A minibinder against a pre-crRNA processing endonuclease

The surface that the binder came to cover on its target, a pre-crRNA processing endonuclease, had two parts. One was a helical stretch bearing proline, valine, threonine and isoleucine, flanked by loops containing glycines and acidic residues. The other was a set of strands where large hydrophobic side chains lay among lysine and arginines.

Target sequence: MNSTITFRVWGRQALFTDPVTKIGGEKFSYQVPTYEAIKGILKSIYWKPTLIWHIDKIRVMKPIRTQSKSTKPLDWNGGNTLAIYTFLQDVEYQVQAHFTWNEYWDELKNDRNLGKHMAIAERMLERGGRQDIFLGTRDCQGYVEPCEFGSPSRDGKAGFYDDIDNLDFGLMFHSFGYPEETGKHELISRFWQANMQYGVIEFPSVNDNTGRLKTRFIRNMQPEKPFKRGENVKPVEDEAKELGL

The starting design was a helical minibinder of 94 residues, which could not be placed on the target with confidence.

Starting sequence: MSAEKFVDFLILFFEILDLFTPKERIERADRFLEDLDGGEFPEVPEEVREETRELLEEAREYAREKAREGTNEYDPEYLEELLERAEDLRERAQ

Modelled complex:
């Protein structure tokens, strides 16, 4: 099944956080996006419970630059407290991703129309996303548009790290695993030793069996309420028709 | 942040300790303590907050001992104890 899309995403600032530091540490960005952050961007472009997005790789186009800012906390409640945040500045990435069918929702199997989902996803990408794009947090607005993976940056330049054979980022958060995707009634987290080769970060698959993902149990969790085509999920053919596809 | 989500992140913090060196464990504990004391978790009951502080301080001191010994090894039974105490906070959080 060929469900691949490629695009670029950019913005003035980004804040890609570690889930543990997210408890109190939405103050420090990773140097590059997490798998989960890119998946969130894809969901803002286009998502339905019928499909699961998978991130294959990203290409880092701009120098990794950080800047610390003293500001009110992101969930500020009116006190006199200021916090120091470390943001990424002036970011641009190219993304390659694909989707698979979500087999947990068997009642959505009649919504598995590859051509319609691809057409809608591409139309939403051309429009800059179905929803607003954020780069790790709601304060970091991003932008997306169609792009061939490997093409020049938005300003016509090669990727800054294209000639760097390896850069290690250490242990990074990858993603959460939810019951509706894994089939297990638990919440898990996934971590990996992140690296970039010639400007490209190739993510391990969530189904990796080579030991590249380190999984950890968080708690028991029940799946969401069922999705049903024609009730709480509009048929993809109807959505495509409304868009003239 | 709800108290339930807070305990989830506390459990995660301890679940991943074995992936870090003692020096890294100290730095992560310091960061968490700074946020805890800085008012980042207003919805967390004070009892849970205080016991979380004790857990983090104990884990930090254990990591300091391992850093002084020059070893990355830690007792798996110690991690299990931290996780059990953190899980007990879930019941008291709600």
């Amino acid at each position: 099944m060929n469900s691949t899309i490629t695009f670029r995403v950019w913005g003035r600032q980004a804040l890609f956080t570690d889930p543990v530091t997210k408890i109190g540490g939405e103050k420090f960005s990773y140097q590059v996006p997490t798998y989960e952050a890119i998946k969130g961007i894809l969901k803002s472009i286009y998502w339905k419970p019928t499909l699961i997005w998978h991130i294959d790789k990203i290409r880092v186009m701009k120098p990794i630059r950080t800047q610390s800012k003293s500001t009110k906390p992101l969930d500020w409640n009116g006190g006199n407290t200021l916090a120091i945040y470390t943001f990424l500045q002036d970011v641009e990435y190219q993304v390659q991703a694909h989707f698979t069918w979500n087999e947990y929702w068997d009642e959505l199997k009649n919504d598995r129309n590859l051509g319609k989902h691809m057409a809608i996803a591409e139309r939403m990408l051309e429009r800059g996303g179905r929803q607003d794009i954020f780069l790790g947090t709601r304060d970091c607005q991003g932008y997306v548009e169609p792009c061939e993976f490997g093409s020049p940056s938005r300003d016509g330049k090669a990727g800054f790290y294209d000639d760097i054979d390896n850069l290690d980022f250490g242990l990074m958060f990858h993603s959460f695993g939810y019951p509706e995707e894994t089939g297990k009634h638990e919440l898990i987290s996934r971590f990996w030793q992140a690296n970039m080769q010639y400007g490209v970060i190739e993510f391990p698959s969530v189904n990796d069996n080579t030991g590249r993902l380190k999984t950890r149990f968080i708690r028991n969790m029940q799946p969401e309420k069922p999705f049903k085509r024609g009730e709480n999920v509009k048929p993809v053919e109807d959505e495509a028709k409304e868009l003239g596809l | 942040m709800s108290a339930e989500k807070f305990v989830d992140f506390l459990i995660l913090f301890f679940e991943i300790l074995d992936l870090f060196t003692p020096k890294e464990r100290i730095e992560r504990a310091d960061r968490f303590l700074e946020d805890l004391d800085g008012g980042e978790f207003p919805e967390v009951p004070e009892e849970v907050r205080e016991e979380t502080r004790e857990l983090l301080e104990e884990a930090r001191e254990y990591a300091r001992e391992k850093a002084r010994e020059g070893t990355n090894e830690y007792d798996p039974e110690y991690l299990e104890e931290l996780l059990e105490r953190a899980e007990d906070l879930r019941e008291r959080a709600q």

Every structure here, like every gain, loss or lack of change, was estimated by computation and not measured. Each trial made one or more swaps in the baseline, the best binder up to that point, and was judged against it.

Trial 1. D18Q, in the binder's first helix, was computed to be unfavorable. It replaced a short acidic side chain with a longer, neutral amide. Neither version had a reliable position on the target, so no contact could explain the loss, and the starting design remained the baseline.

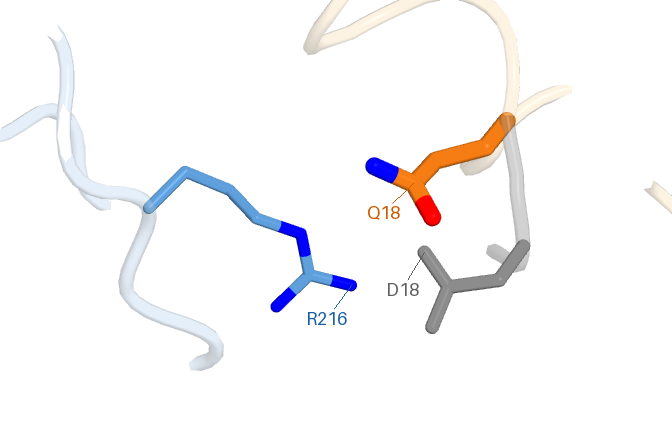
Binder swap D18Q with target R216, showing the old side chain in gray, the new one in orange and the target in blue. These views use one predicted model apiece and draw its polar contacts as dashes; only those that persist from model to model count as bonds in the text.

Trial 2. R90Q, in the fourth helix, left predicted affinity about where it was. Glutamine gave up arginine's positive charge while still offering hydrogen bonds. The binder's placement stayed uncertain, and the swap was not kept.

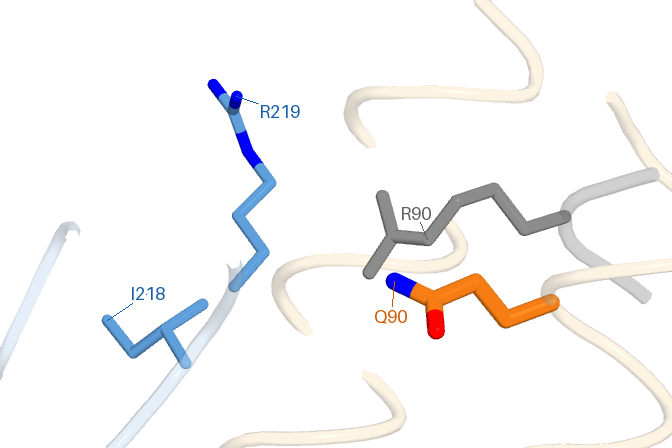
Binder swap R90Q with target I218 and R219.

Trial 3. I11F+I16V, both in the first helix, was predicted to be tolerated, without a gain. One isoleucine gave way to a larger aromatic residue and the other lost a carbon, leaving both sites hydrophobic. This redistribution of bulk produced no settled binding mode, and the baseline stood.

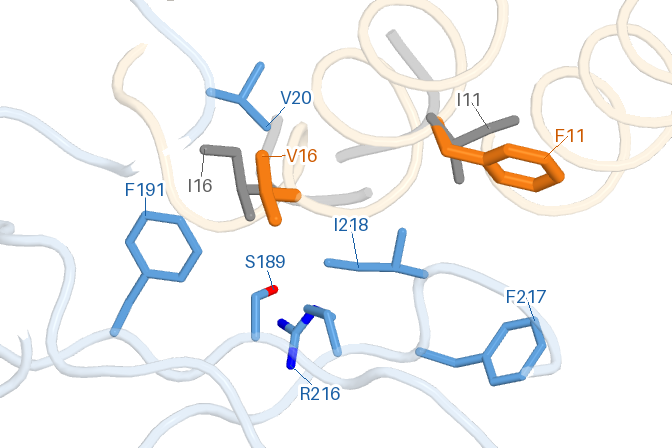
Binder swaps I11F+I16V with target V20, F191, R216, F217 and I218.

Trial 4. With D8E+F13L, also in the first helix, predicted affinity fell. The acid grew by a methylene group, and an aromatic ring became a smaller aliphatic side chain. Neither swap could be singled out as the cause, and both were dropped.

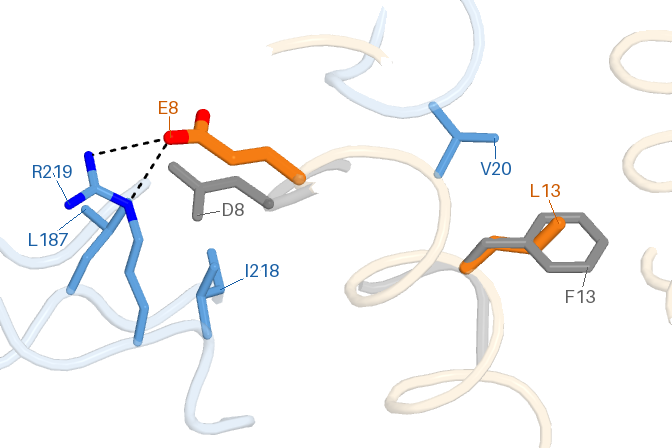
Binder swaps D8E+F13L with target V20, L187, I218 and R219.

Trial 5. L19Q+R31E was predicted to be damaging. It made a hydrophobic site on the first helix polar and reversed a positive charge on the second. With no dependable contacts to compare, the cause remained open, and the binder kept its leucine and arginine.

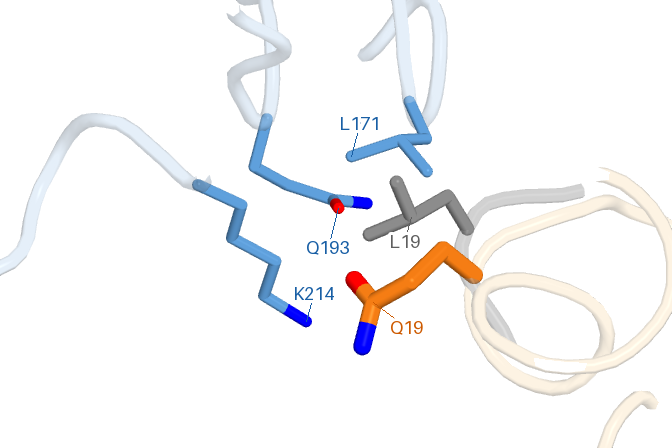
Binder swap L19Q with target L171, Q193 and K214, the old binder superimposed on the new pose.

Trial 6. D35V, in the second helix, was computed to be unfavorable and was set aside. A carboxylate became a small, branched hydrocarbon. The added hydrophobic surface did not give the binder a defined position, so the loss had no structural explanation.

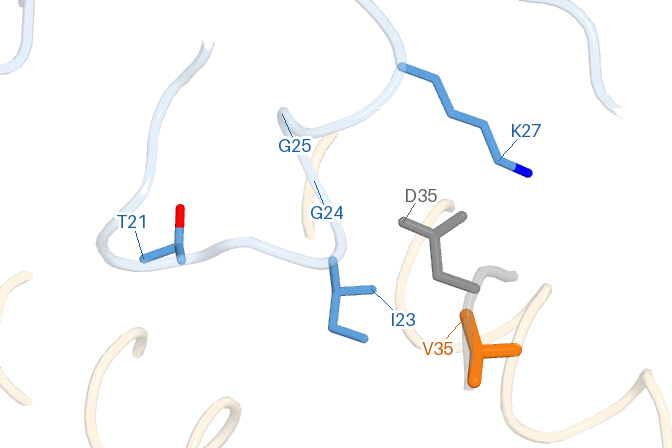
Binder swap D35V with target T21, I23, G24, G25 and K27.

Trial 7. D35V+R90E, which paired the same valine with a charge reversal in the fourth helix, was predicted to be tolerated. Since valine alone had done worse, the glutamate may have offset its cost, although the uncertain placement gave no clue as to how. The pair only matched the baseline and was not adopted.

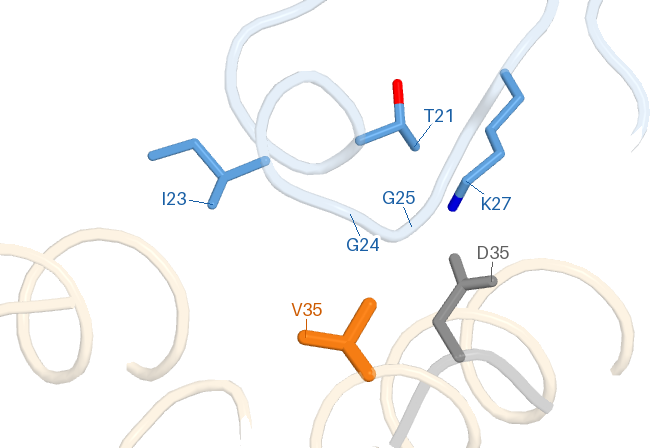
Binder swap D35V, from D35V+R90E, with target T21, I23, G24, G25 and K27.

Trial 8. D8Y+F41Y made predicted affinity fall. One tyrosine replaced an acid in the first helix, while the other added a hydroxyl to an aromatic ring in a loop. The complex was too poorly defined to implicate either, and neither was retained.

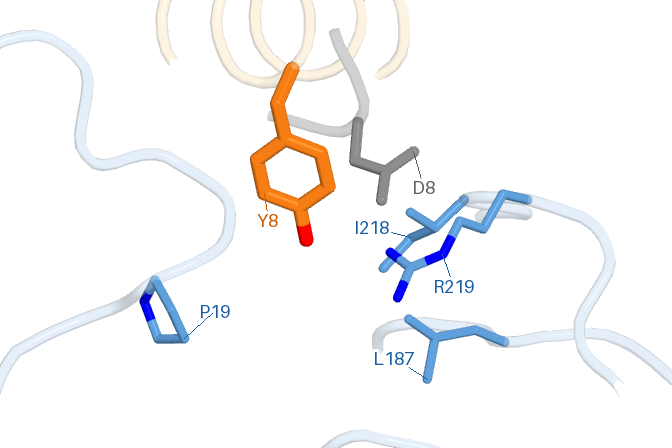
Binder swap D8Y with target P19, L187, I218 and R219.

Trial 9. D35S was computed to be about neutral. Serine removed the charge at this second-helix site but stayed small and polar, which suggested that loss of charge alone had not caused valine's setback. The binder still lacked a clear position, and the baseline was unchanged.

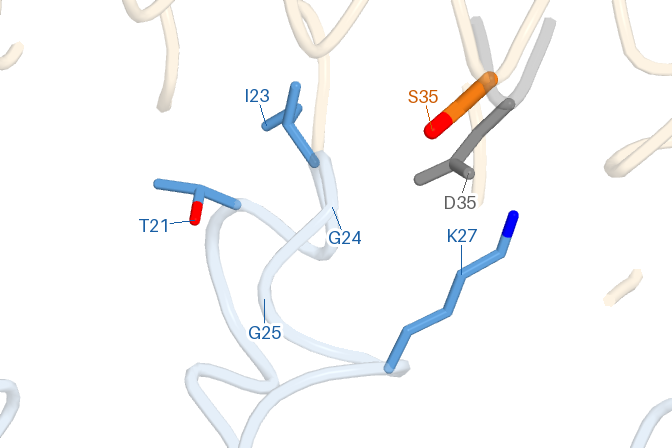
Binder swap D35S with target T21, I23, G24, G25 and K27.

Trial 10. F13I, in the first helix, was predicted to be damaging and was discarded. Both designs that traded this ring for an aliphatic side chain had now lost ground, though only this one isolated the swap. The ring may have supported the binder's own fold, but no reliable contacts were available to explain the result.

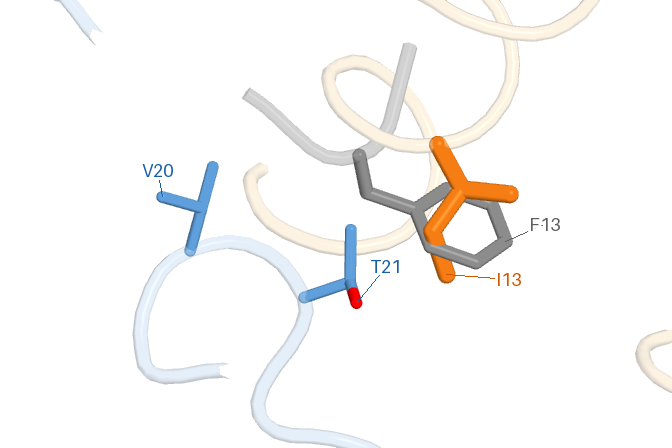
Binder swap F13I with target V20 and T21.

Trial 11. With I11A+E34R, predicted affinity rose, and the binder took up a well-defined position. In the first helix, binder A11 rested against target I218. In the second, binder R34 lay along target E26 and formed a salt bridge with it. The small alanine plausibly let the helix approach the target strand, while arginine offered attraction where glutamate would have faced a like charge. The swaps were not tested separately, so the credit belonged to the pair, and both entered the baseline.

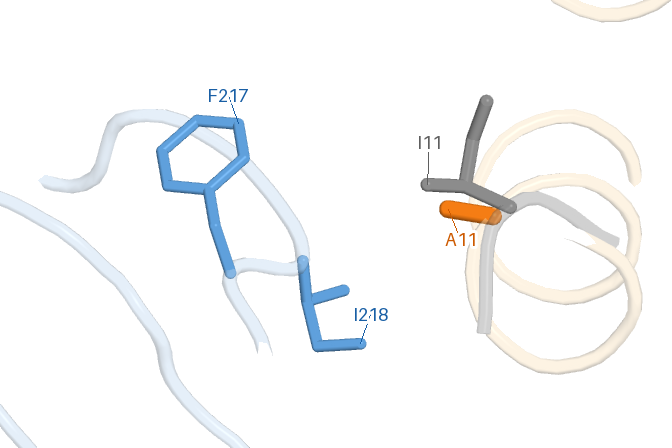
Binder swap I11A with target F217 and I218.

Trial 12. A11S+L12V, at adjacent sites in the first helix, was computed to be unfavorable. In the baseline, binder A11 touched target I218, and binder L12 nestled against target P19, V20 and I218. After the swaps, the binder could no longer be placed reliably. A hydroxyl may have suited this nonpolar patch poorly, or valine may have lacked leucine's reach. Alanine and leucine were retained.

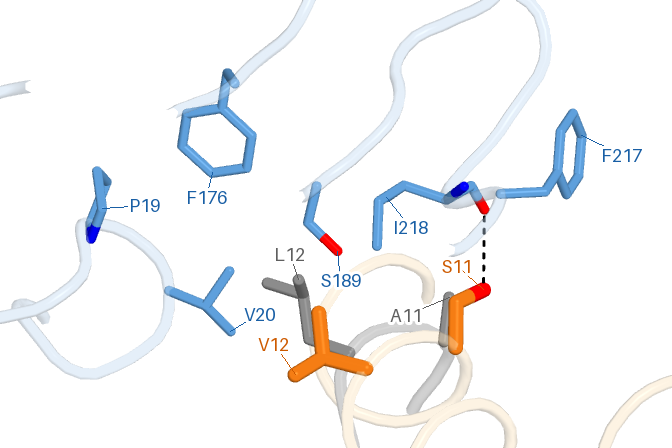
Binder swaps A11S+L12V with target P19, V20, F217 and I218.

Trial 13. D35I was predicted to be strongly advantageous and joined the baseline. The aspartate had only grazed target G25, whereas isoleucine fitted against target V20 and G24. A valine and the exposed backbone of a glycine probably offered a better seat for a hydrocarbon than for a charge. Elsewhere, binder E4 and V7 came against target R219, and binder R31 gained a hydrogen bond to target T21, while binder F9 lost contact with target V20. Hydrophobicity alone could not explain the gain, because D35V had been unfavorable. Isoleucine's extra carbon may have mattered, or the site may have become useful only once I11A+E34R was present.

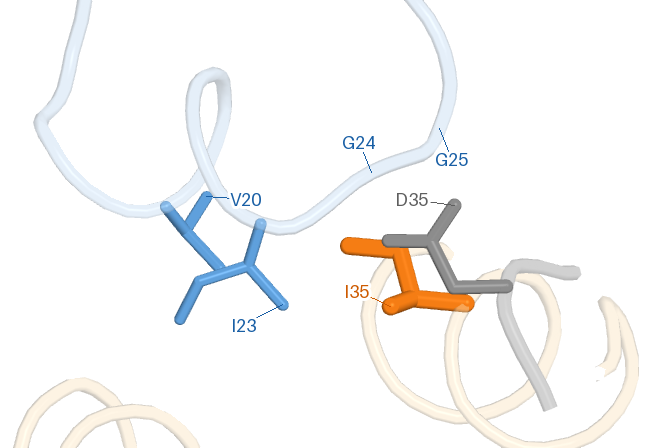
Binder swap D35I with target V20, I23, G24 and G25.

Trial 14. E15G+F20M, in the first helix and the loop after it, was computed to be favorable. Binder G15 preserved the backbone hydrogen bond that E15 had made to target R216, while binder M20 only brushed target L171, against which F20 had rested. Binder E24 gained a hydrogen bond to the backbone of target L171. Binder L12 exchanged its contact with target I218 for one with target F191, which binder L19 no longer touched. Since neither new residue added a contact, the benefit may have come from a small reseating of the binder, for which neither swap could be credited alone. Both were carried forward.

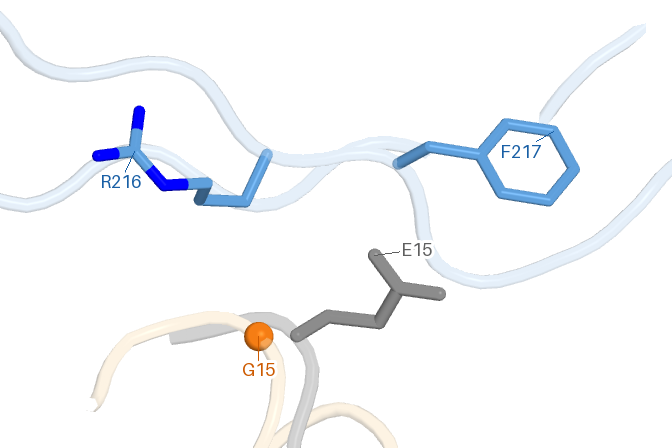
Binder swap E15G with target R216 and F217.

Trial 15. After E40M, in the loop following the second helix, predicted affinity was essentially unchanged. Glutamate had leaned on target G24, whereas methionine made only a glancing contact with target I23. It apparently buried too little surface to profit from being nonpolar, and the swap was not kept.

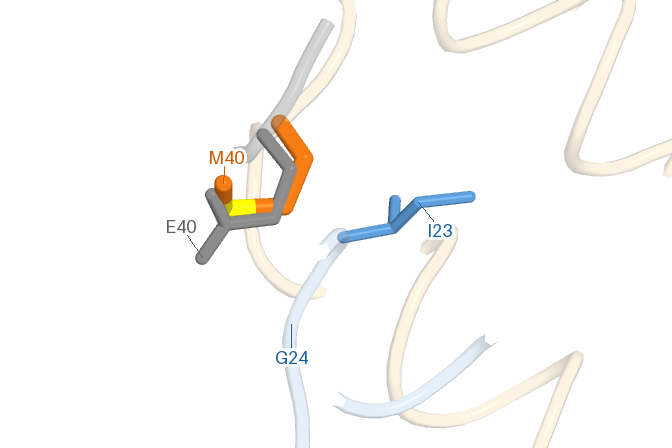
Binder swap E40M with target I23 and G24.

The best design was the one from trial 14, carrying I11A+E15G+F20M+E34R+D35I. Its predicted affinity stood far above that of the starting design, and its interface was modelled with confidence.

Final sequence: MSAEKFVDFLALFFGILDLMTPKERIERADRFLRILDGGEFPEVPEEVREETRELLEEAREYAREKAREGTNEYDPEYLEELLERAEDLRERAQ

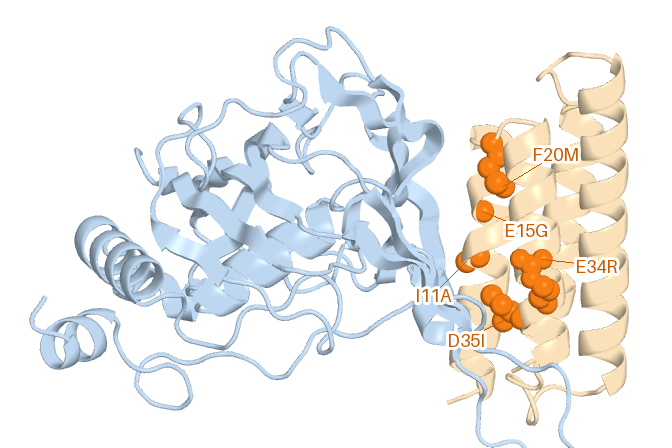
The whole final complex, with the target in pale blue, the binder in pale orange and the side chains that differ from the start as orange spheres.

Against this target, the predictions favored a hydrophobic center built from side chains of matched size. On the binder's first helix, this meant a small A11 against target I218, a longer L12 reaching target P19, V20 and F191, I16 against target F191, and L19 against target L171, K214 and R216. Binder position 15 needed no side chain to hydrogen-bond to target R216. On the second helix, binder F32 and I35 covered target V20, with I35 supplying the only large gain traced to a single swap. Binder F9 and F41 met target I23.

Around that center, the favored design had complementary charges. Binder E4 and D8 paired with target R219, and binder D18 with target R216, while binder R28 and R34 paired with target D18 and E26, respectively. Binder E24, R31 and R90 added hydrogen bonds to the target backbone. Most of these roles were read from the modelled complex and not tested individually.

The predictions argued against removing the acid at binder position 18 or the ring at 13, and against valine alone at 35, at least in the starting design. More tentatively, because the evidence came from paired swaps, they favored avoiding a bulky or polar residue at binder position 11, a shortened side chain at 12, a polar one at 19, and acids at 31 or 34, close to the target's own E26.